Swapping side chains on a helical minibinder

A tyrosine on a loop is the landmark of this site on the DUF4468 domain-containing protein from Weeksellaceae. Around it lie lysines, aspartates and hydrophobic side chains, and a 72-residue minibinder meets them with two helices. The structures here are models, so every effect on binding is a prediction rather than a measurement.

Target sequence: MRKILLFACLSLFSGVALGQKFQLTSTGFVNADEPSKDYVVLEFPNQNQETIYKKVLVMLNKKYKSAKNVISSVEPETITINAISAKKIRRTGMHSFDNHYNITISFRDGKVKVDAPKFELTTYDYGKKQEMYLQGGFSLDGSSFGIFKKDGTIKIDKAVEDLNSFANEFVDDIKKADDKDEW

Starting binder: SQQQIEELRRQLREAMEREEERLRRLAEEAARSGGSEANEEAAEDAVMRVVNDFYPEAMSLERQIEALEAQQ

A model of the two together, with the target as the first chain:
């Protein structure tokens, strides 16, 4: 019965009930509704590749103050973001890490693909380098910890929360690039 | 003043030395306990508690130093 219901619901709700958003796992970000995919696809209906590329690039130039250092591209096919968000990813309520991230955005007629963000989490607070990485391992000198345990369960829940917000706020910003100026 | 900054830096170094000593003791305990998976997880938890307990003190000192440096 569950398989029959899922089959019927899938045919009825295809493309309507599924959001395009990321979910962090012990191996990285995946599509929350299609975990075998490490990307999301956003629809930009009735717009060609070049139009979508220019809208997204305009939005990204507004988003990043130092766009020349952050944005690189192969027009009109791809945009790559290399950026740092200072003190955005918490280990605890008081311990925040810089997010050094890389995101690739690809364009085709009618759609945008956003690849799973890559990230490195560091801080140099009080002169001590500290890191968080995805899974397992730690240093006995207390400088490095995994966000997930070896068994794939969450160790540092605030980092998971903040990384998910980071990834999905970026996706939402891309979606909003489709909004026309209504001035 | 510069004297206040130097005193705060001394306090920060002392706090870091206390953290390092606690971590050294945990590393010695881990070496004596052997390498089972359960012992490794317990050691990680203990190390994380030490770091998390000390972080607020270290950051408070760092923020005070930064505030004084900005006044110069």
């Amino acid at each position: 019965m569950r398989k029959i219901l899922l089959f019927a619901c899938l045919s009825l709700f295809s493309g309507v009930a599924l959001g395009q958003k990321f979910q962090l796992t012990s191996t990285g970000f995946v599509n929350a509704d299609e975990p075998s995919k490490d990307y999301v696809v956003l629809e930009f209906p009735n717009q060609n590749q070049e139009t979508i590329y220019k809208k997204v690039l305009v939005m990204l130039n507004k988003k990043y103050k130092s766009a020349k250092n952050v944005i690189s591209s192969v027009e009109p096919e791809t945009i790559t973001i290399n950026a740092i968000s200072a003190k955005k990813i918490r280990r605890t309520g008081m311990h925040s890490f810089d997010n050094h991230y890389n995101i690739t955005i690809s364009f085709r007629d009618g759609k945008v693909k956003v690849d799973a963000p890559k990230f490195e989490l560091t801080t140099y607070d009080y002169g001590k380098k500290q890191e968080m990485y995805l899974q397992g391992g730690f240093s006995l000198d207390g400088s490095s910890f995994g966000i997930f345990k070896k068994d794939g369960t969450i160790k540092i829940d605030k980092a998971v929360e903040d990384l998910n917000s980071f990834a999905n706020e970026f996706v939402d910003d891309i979606k909003k690039a489709d909004d026309k100026d209504e001035w | 003043s510069q004297q206040q900054i130097e005193e705060l830096r001394r306090q920060l170094r002392e706090a870091m030395e206390r953290e390092e000593e606690r971590l050294r003791r945990l590393a010695e305990e881990a070496a004596r306990s052997g390498g089972s998976e359960a012992n490794e997880e317990a050691a990680e938890d203990a190390v994380m508690r030490v770091v998390n307990d000390f972080y607020p003190e270290a950051m408070s000192l760092e923020r005070q130093i930064e505030a004084l440096e900005a006044q110069q």

That tyrosine is the target's Y126, initially surrounded by the binder's L12 and M16 from helix 1 and Y55, A58, M59 and E62 from helix 2. Each variant makes one or more swaps in the binder and is compared with the working design, the best found up to that point.

What happens with V51Y, in helix 2? The variant ranks far worse. The valine rests against the target's G142 and F145, whereas with tyrosine the model finds no reliable placement for the binder. A plausible reading is that the ring needs more room than this spot offers.

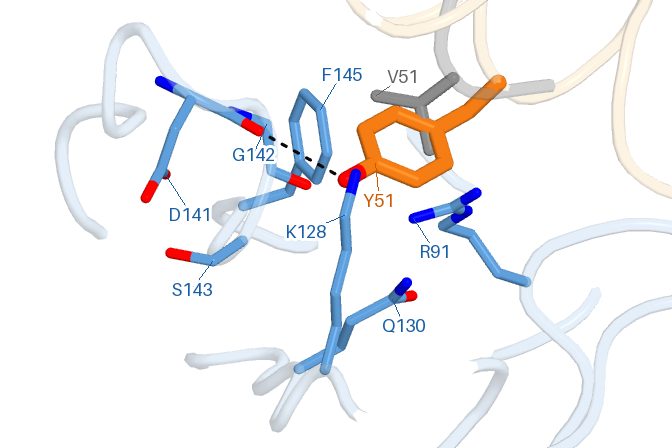
V51Y near the target's R91, G142 and F145, with the old side chain in gray, the new one in orange and target residues in blue. The close-ups each come from a single predicted structure, whose polar contacts are dashed; only those that persist from model to model count as bonds in the text.

How does E44I, earlier in the same helix, fare? It is strongly disfavored by the calculation. The glutamate lies along the target's F138, F145 and K155, and isoleucine leaves the binding arrangement uncertain. Glutamate may suit this mixed surface because its carbon stem can meet the rings while its charge complements the lysine.

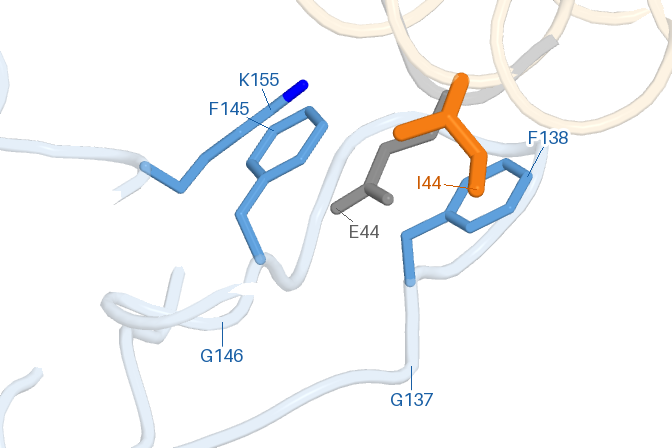
E44I, laid onto the earlier design's pose, beside the target's F138, F145 and K155.

What does A58Q do? Predicted affinity is essentially unchanged. Like alanine, glutamine touches the target's Y126, and it adds a hydrogen bond there. However, binder L12 loses that tyrosine and binder N52 loses its hydrogen bond to target H95, so gains and losses may cancel. The starting sequence remains the working design.

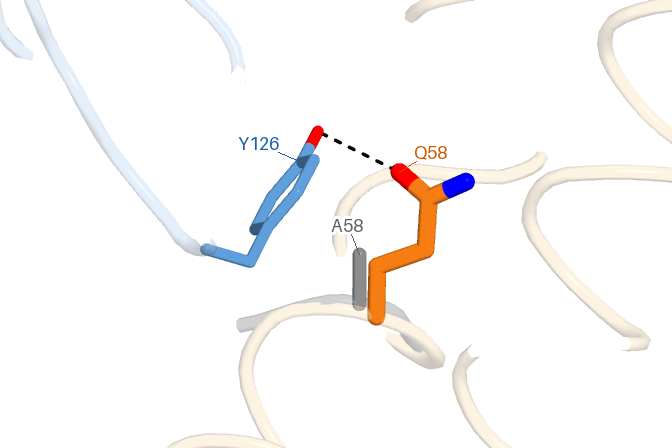
A58Q beside the target's Y126.

And M59Q, one position along? This variant ranks better. Methionine leans on the target's D125 and Y126; glutamine instead contacts target M94 and hydrogen-bonds to its backbone, with a backbone hydrogen bond to Y126 as well. An amide can pair with exposed polar groups on a loop much better than methionine can, which probably helps. M59Q enters the working design.

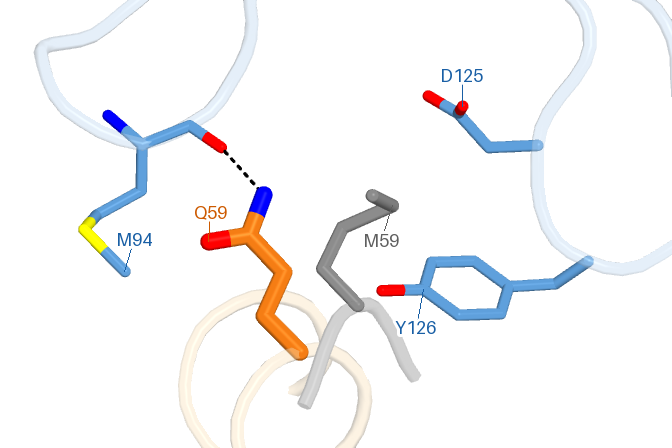
M59Q among the target's M94, D125 and Y126.

What comes of A30S+M48E+A58R? Predicted affinity decreases. Binder residue 48 stays against the target's F145 and gains a salt bridge to K155, but S30 only grazes target L140, which alanine contacted. R58 keeps touching target Y126 while bringing its positive charge near K128, and binder F54 and Y55 lose Y126. Repulsion and lost packing could outweigh the salt bridge, though no single swap can be blamed.

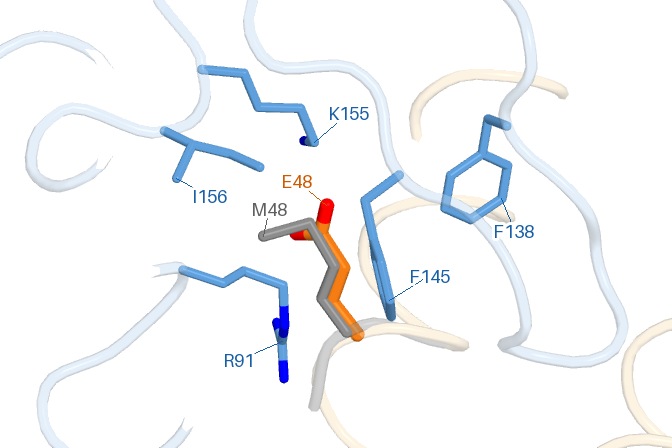
M48E near the target's R91, F145 and K155.

Where does L23M+E37L+E62D land? It ranks far below the working design. In helix 1, M23 sits more firmly against the target's D141 and G142 than leucine does. L37 gives up a faint contact with target K150, and the shorter D62 still touches target Y126 but loses glutamate's hydrogen bond to it. That bond may matter, but these modest changes do not clearly explain so large a drop.

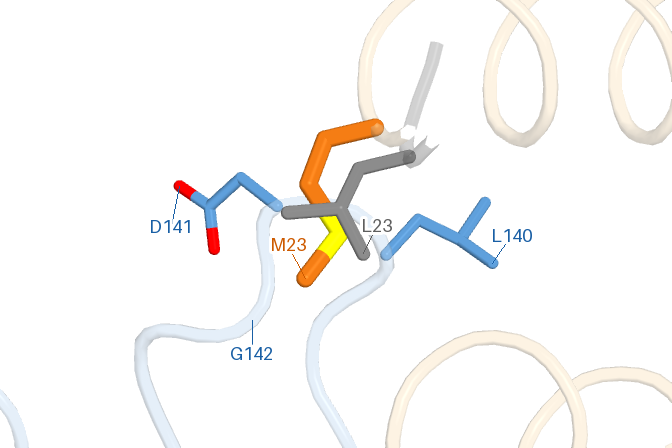
L23M beside the target's L140, D141 and G142.

What is the effect of Y55E? The calculation disfavors it heavily. The binder's tyrosine nestles among target M94, H95, D125 and Y126, hydrogen-bonding to H95, D125 and Q130. With glutamate, no dependable pose emerges. In this working design, the ring and its hydroxyl appear to supply support that a smaller, charged side chain cannot replace.

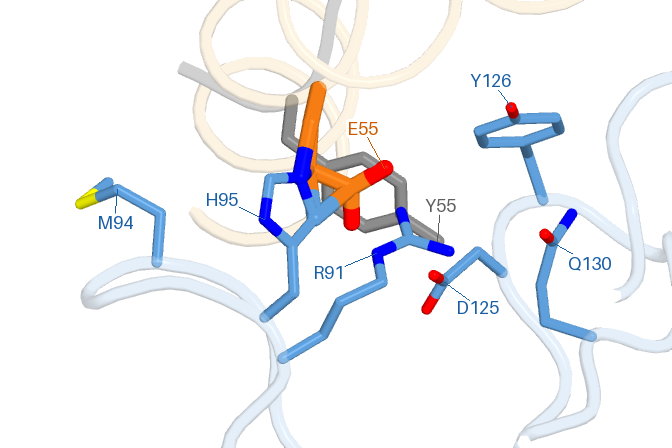
Y55E among the target's M94, H95, D125, Y126 and Q130.

How does M48D compare? Predicted affinity increases. Methionine lies against the target's F145 and K155, while aspartate gives up the ring and forms salt bridges with R91 and K155. An acid linking these positive groups seems worth more than the hydrophobic contact. The earlier glutamate here bridged only to K155, but its companion swaps prevent a clean comparison. M48D joins M59Q in the working design.

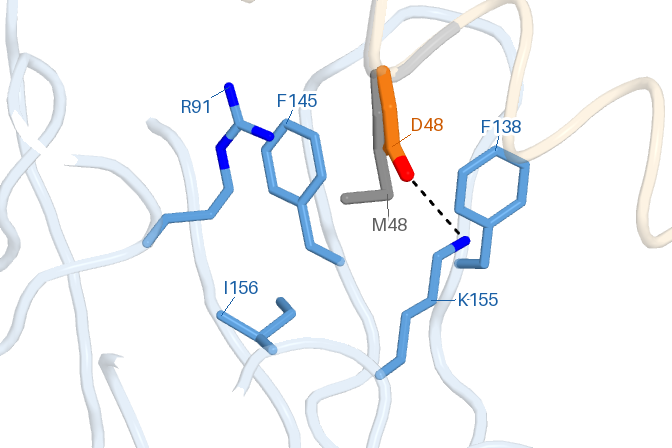
M48D near the target's R91, F145 and K155.

What about E19R+L23F+Y55E together? The combination is favored by the calculation. R19 trades a salt bridge with the target's K128 for packing against it and a hydrogen bond to the Y126 backbone. F23 spreads across target K128, D141 and G142, a broader footprint than leucine's. E55 still touches target M94, H95 and Y126, though without tyrosine's hydrogen bonds, and binder V51 gains contact with target R91 and H95.

All three swaps are carried forward, including one that ranked far worse alone. The new helix 1 contacts, or the D48 now present, may compensate for the missing tyrosine, but the credit cannot be divided.

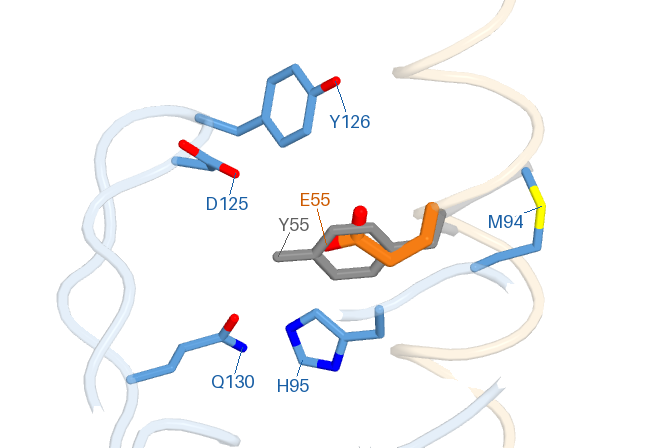
Y55E beside the target's M94, H95, D125, Y126 and Q130.

What follows from R19L? Predicted affinity falls sharply. Leucine makes no lasting contact with the target, so the hydrogen bond to the Y126 backbone and the packing against K128 disappear. The binder's E20 and F23 also lose their packing with that lysine. Arginine's reach and hydrogen-bond donors seem to help hold helix 1 against this loop.

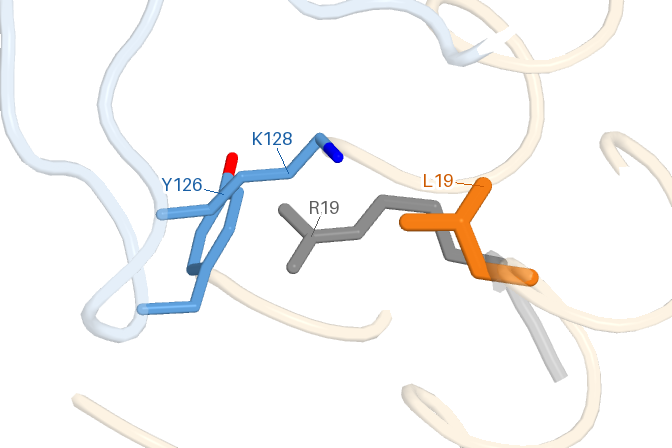
R19L near the target's Y126 and K128.

How is A43G+V47F+P56E judged? It ranks much worse. F47 keeps valine's contacts with the target's F138 and L140 and adds G142 and F145. G43 is only marginally in contact, as alanine was, and E56 touches target M94, as proline did. Elsewhere, binder D48 loses its salt bridge to target R91. The larger ring might displace the helix, or glycine might loosen it; either way, extra contacts do not guarantee a better rank.

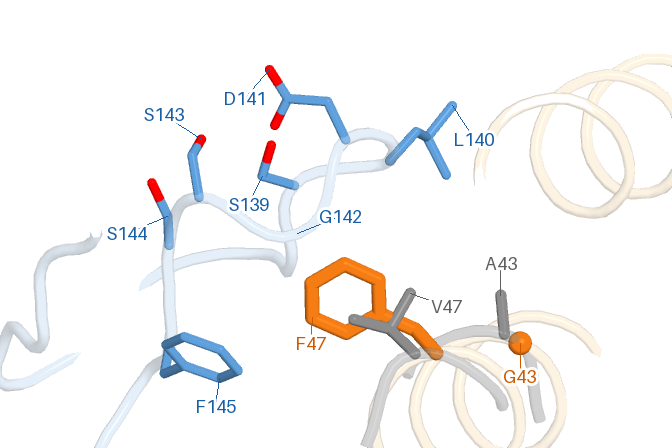
V47F and A43G near the target's L140, G142 and F145.

What does the calculation make of E20Q+D45F+E62R? Predicted affinity drops steeply. Q20 loses glutamate's salt bridge to the target's K128, and F45 loses aspartate's to K155. R62 gains one with target D125 but gives up the hydrogen bond to Y126. Binder R19 and F23 also slip off K128, suggesting a weakened grip by helix 1, although the swaps' separate effects are unresolved.

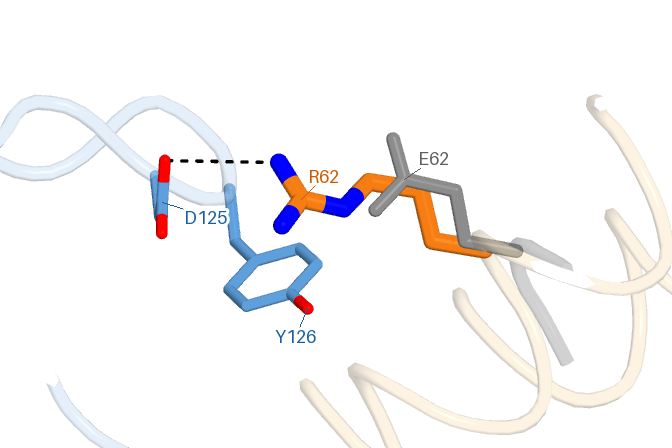
E62R beside the target's D125 and Y126.

How does A58V turn out? It is strongly disfavored. Alanine touches the target's Y126, but valine has no consistent partner, and binder R19 shifts from the Y126 backbone to a salt bridge with target D125. Size alone is an unlikely cause, since glutamine was tolerated in the starting design. Valine branches right beside the backbone, which may fit poorly here and is less comfortable in a helix.

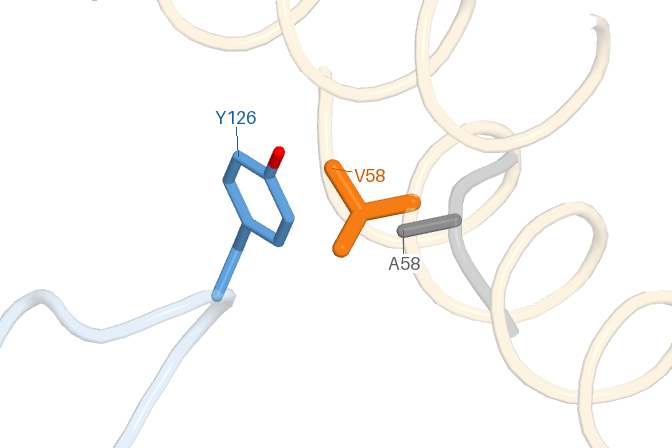
A58V beside the target's Y126.

What happens with V51W? This variant ranks far worse. Valine sits against the target's R91, H95 and F145. Tryptophan keeps F145 but reaches toward K128, Q130 and G142, hydrogen-bonding to the glycine's backbone. Meanwhile binder L12 loses target Y126, and R19 and F23 lose their packing with K128. Together with V51Y, this suggests that a large ring here disrupts the surrounding fit.

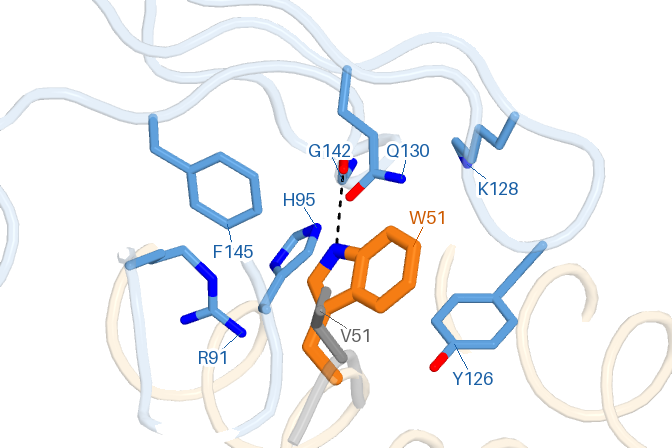
V51W among the target's R91, H95, K128, Q130, G142 and F145.

And what of D45A? The ranking stays about level. Aspartate's salt bridge with the target's K155 disappears, and alanine makes no stable contact in its place. The bridge seems dispensable, perhaps because binder E44 and D48 already attend to that lysine. With no clear gain, the working design keeps D45.

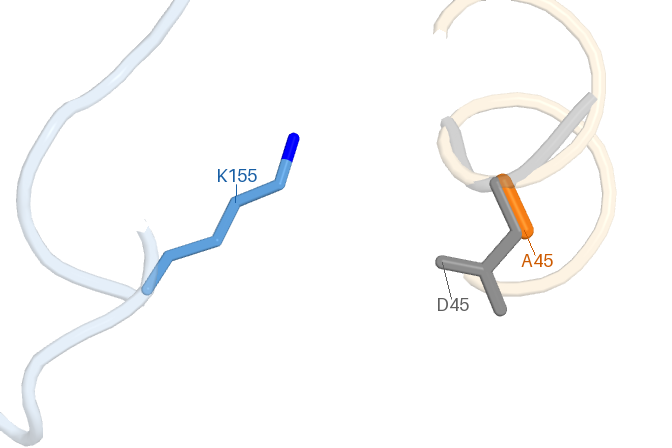
D45A beside the target's K155.

What does F23I bring? Predicted affinity decreases greatly. Of phenylalanine's partners on the target, K128, D141 and G142, isoleucine retains only D141. Binder R19 and E20 lose their packing with K128 too, and new contacts around target F138, S139 and L140 do not make up for it. The flat ring apparently spans the two loops in a way that a compact, branched side chain cannot.

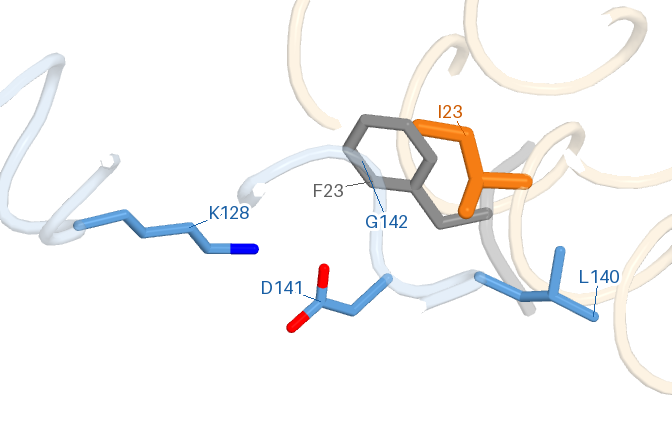
F23I near the target's K128, L140, D141 and G142.

The best design overall carries E19R+L23F+M48D+Y55E+M59Q. It ranks far better than the start, and its interface is modeled with confidence.

Final binder: SQQQIEELRRQLREAMERREERFRRLAEEAARSGGSEANEEAAEDAVDRVVNDFEPEAQSLERQIEALEAQQ

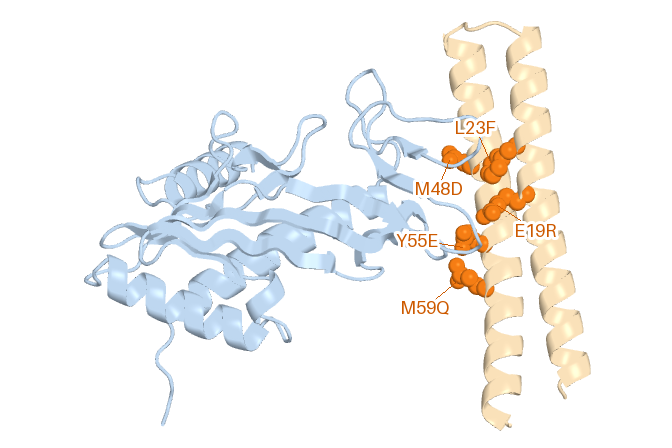
The whole final complex, with the target in pale blue, the binder in pale orange and side chains that differ from the start as orange spheres.

The predictions favor a binder that surrounds the target's Y126 and holds the neighboring K128. On helix 1, that means hydrophobic L12 and M16 against the tyrosine, a long hydrogen-bond donor such as arginine at 19, and an aromatic ring at 23, with E20 pairing with the lysine. On helix 2, they favor glutamate at 44 along target F138 and K155, aspartate at 48 between target R91 and K155, a compact valine at 51, alanine at 58, and glutamine at 59 to meet the target's M94 backbone. Binder E62 adds a hydrogen bond to Y126, while the charge at 45 looks optional.

The calculation disfavors large rings at binder position 51, leucine at 19, isoleucine at 23 or 44, and valine at 58. Position 55 depends on its surroundings: glutamate is accommodated alongside R19, F23 and D48, but without that company the predictions favor keeping tyrosine.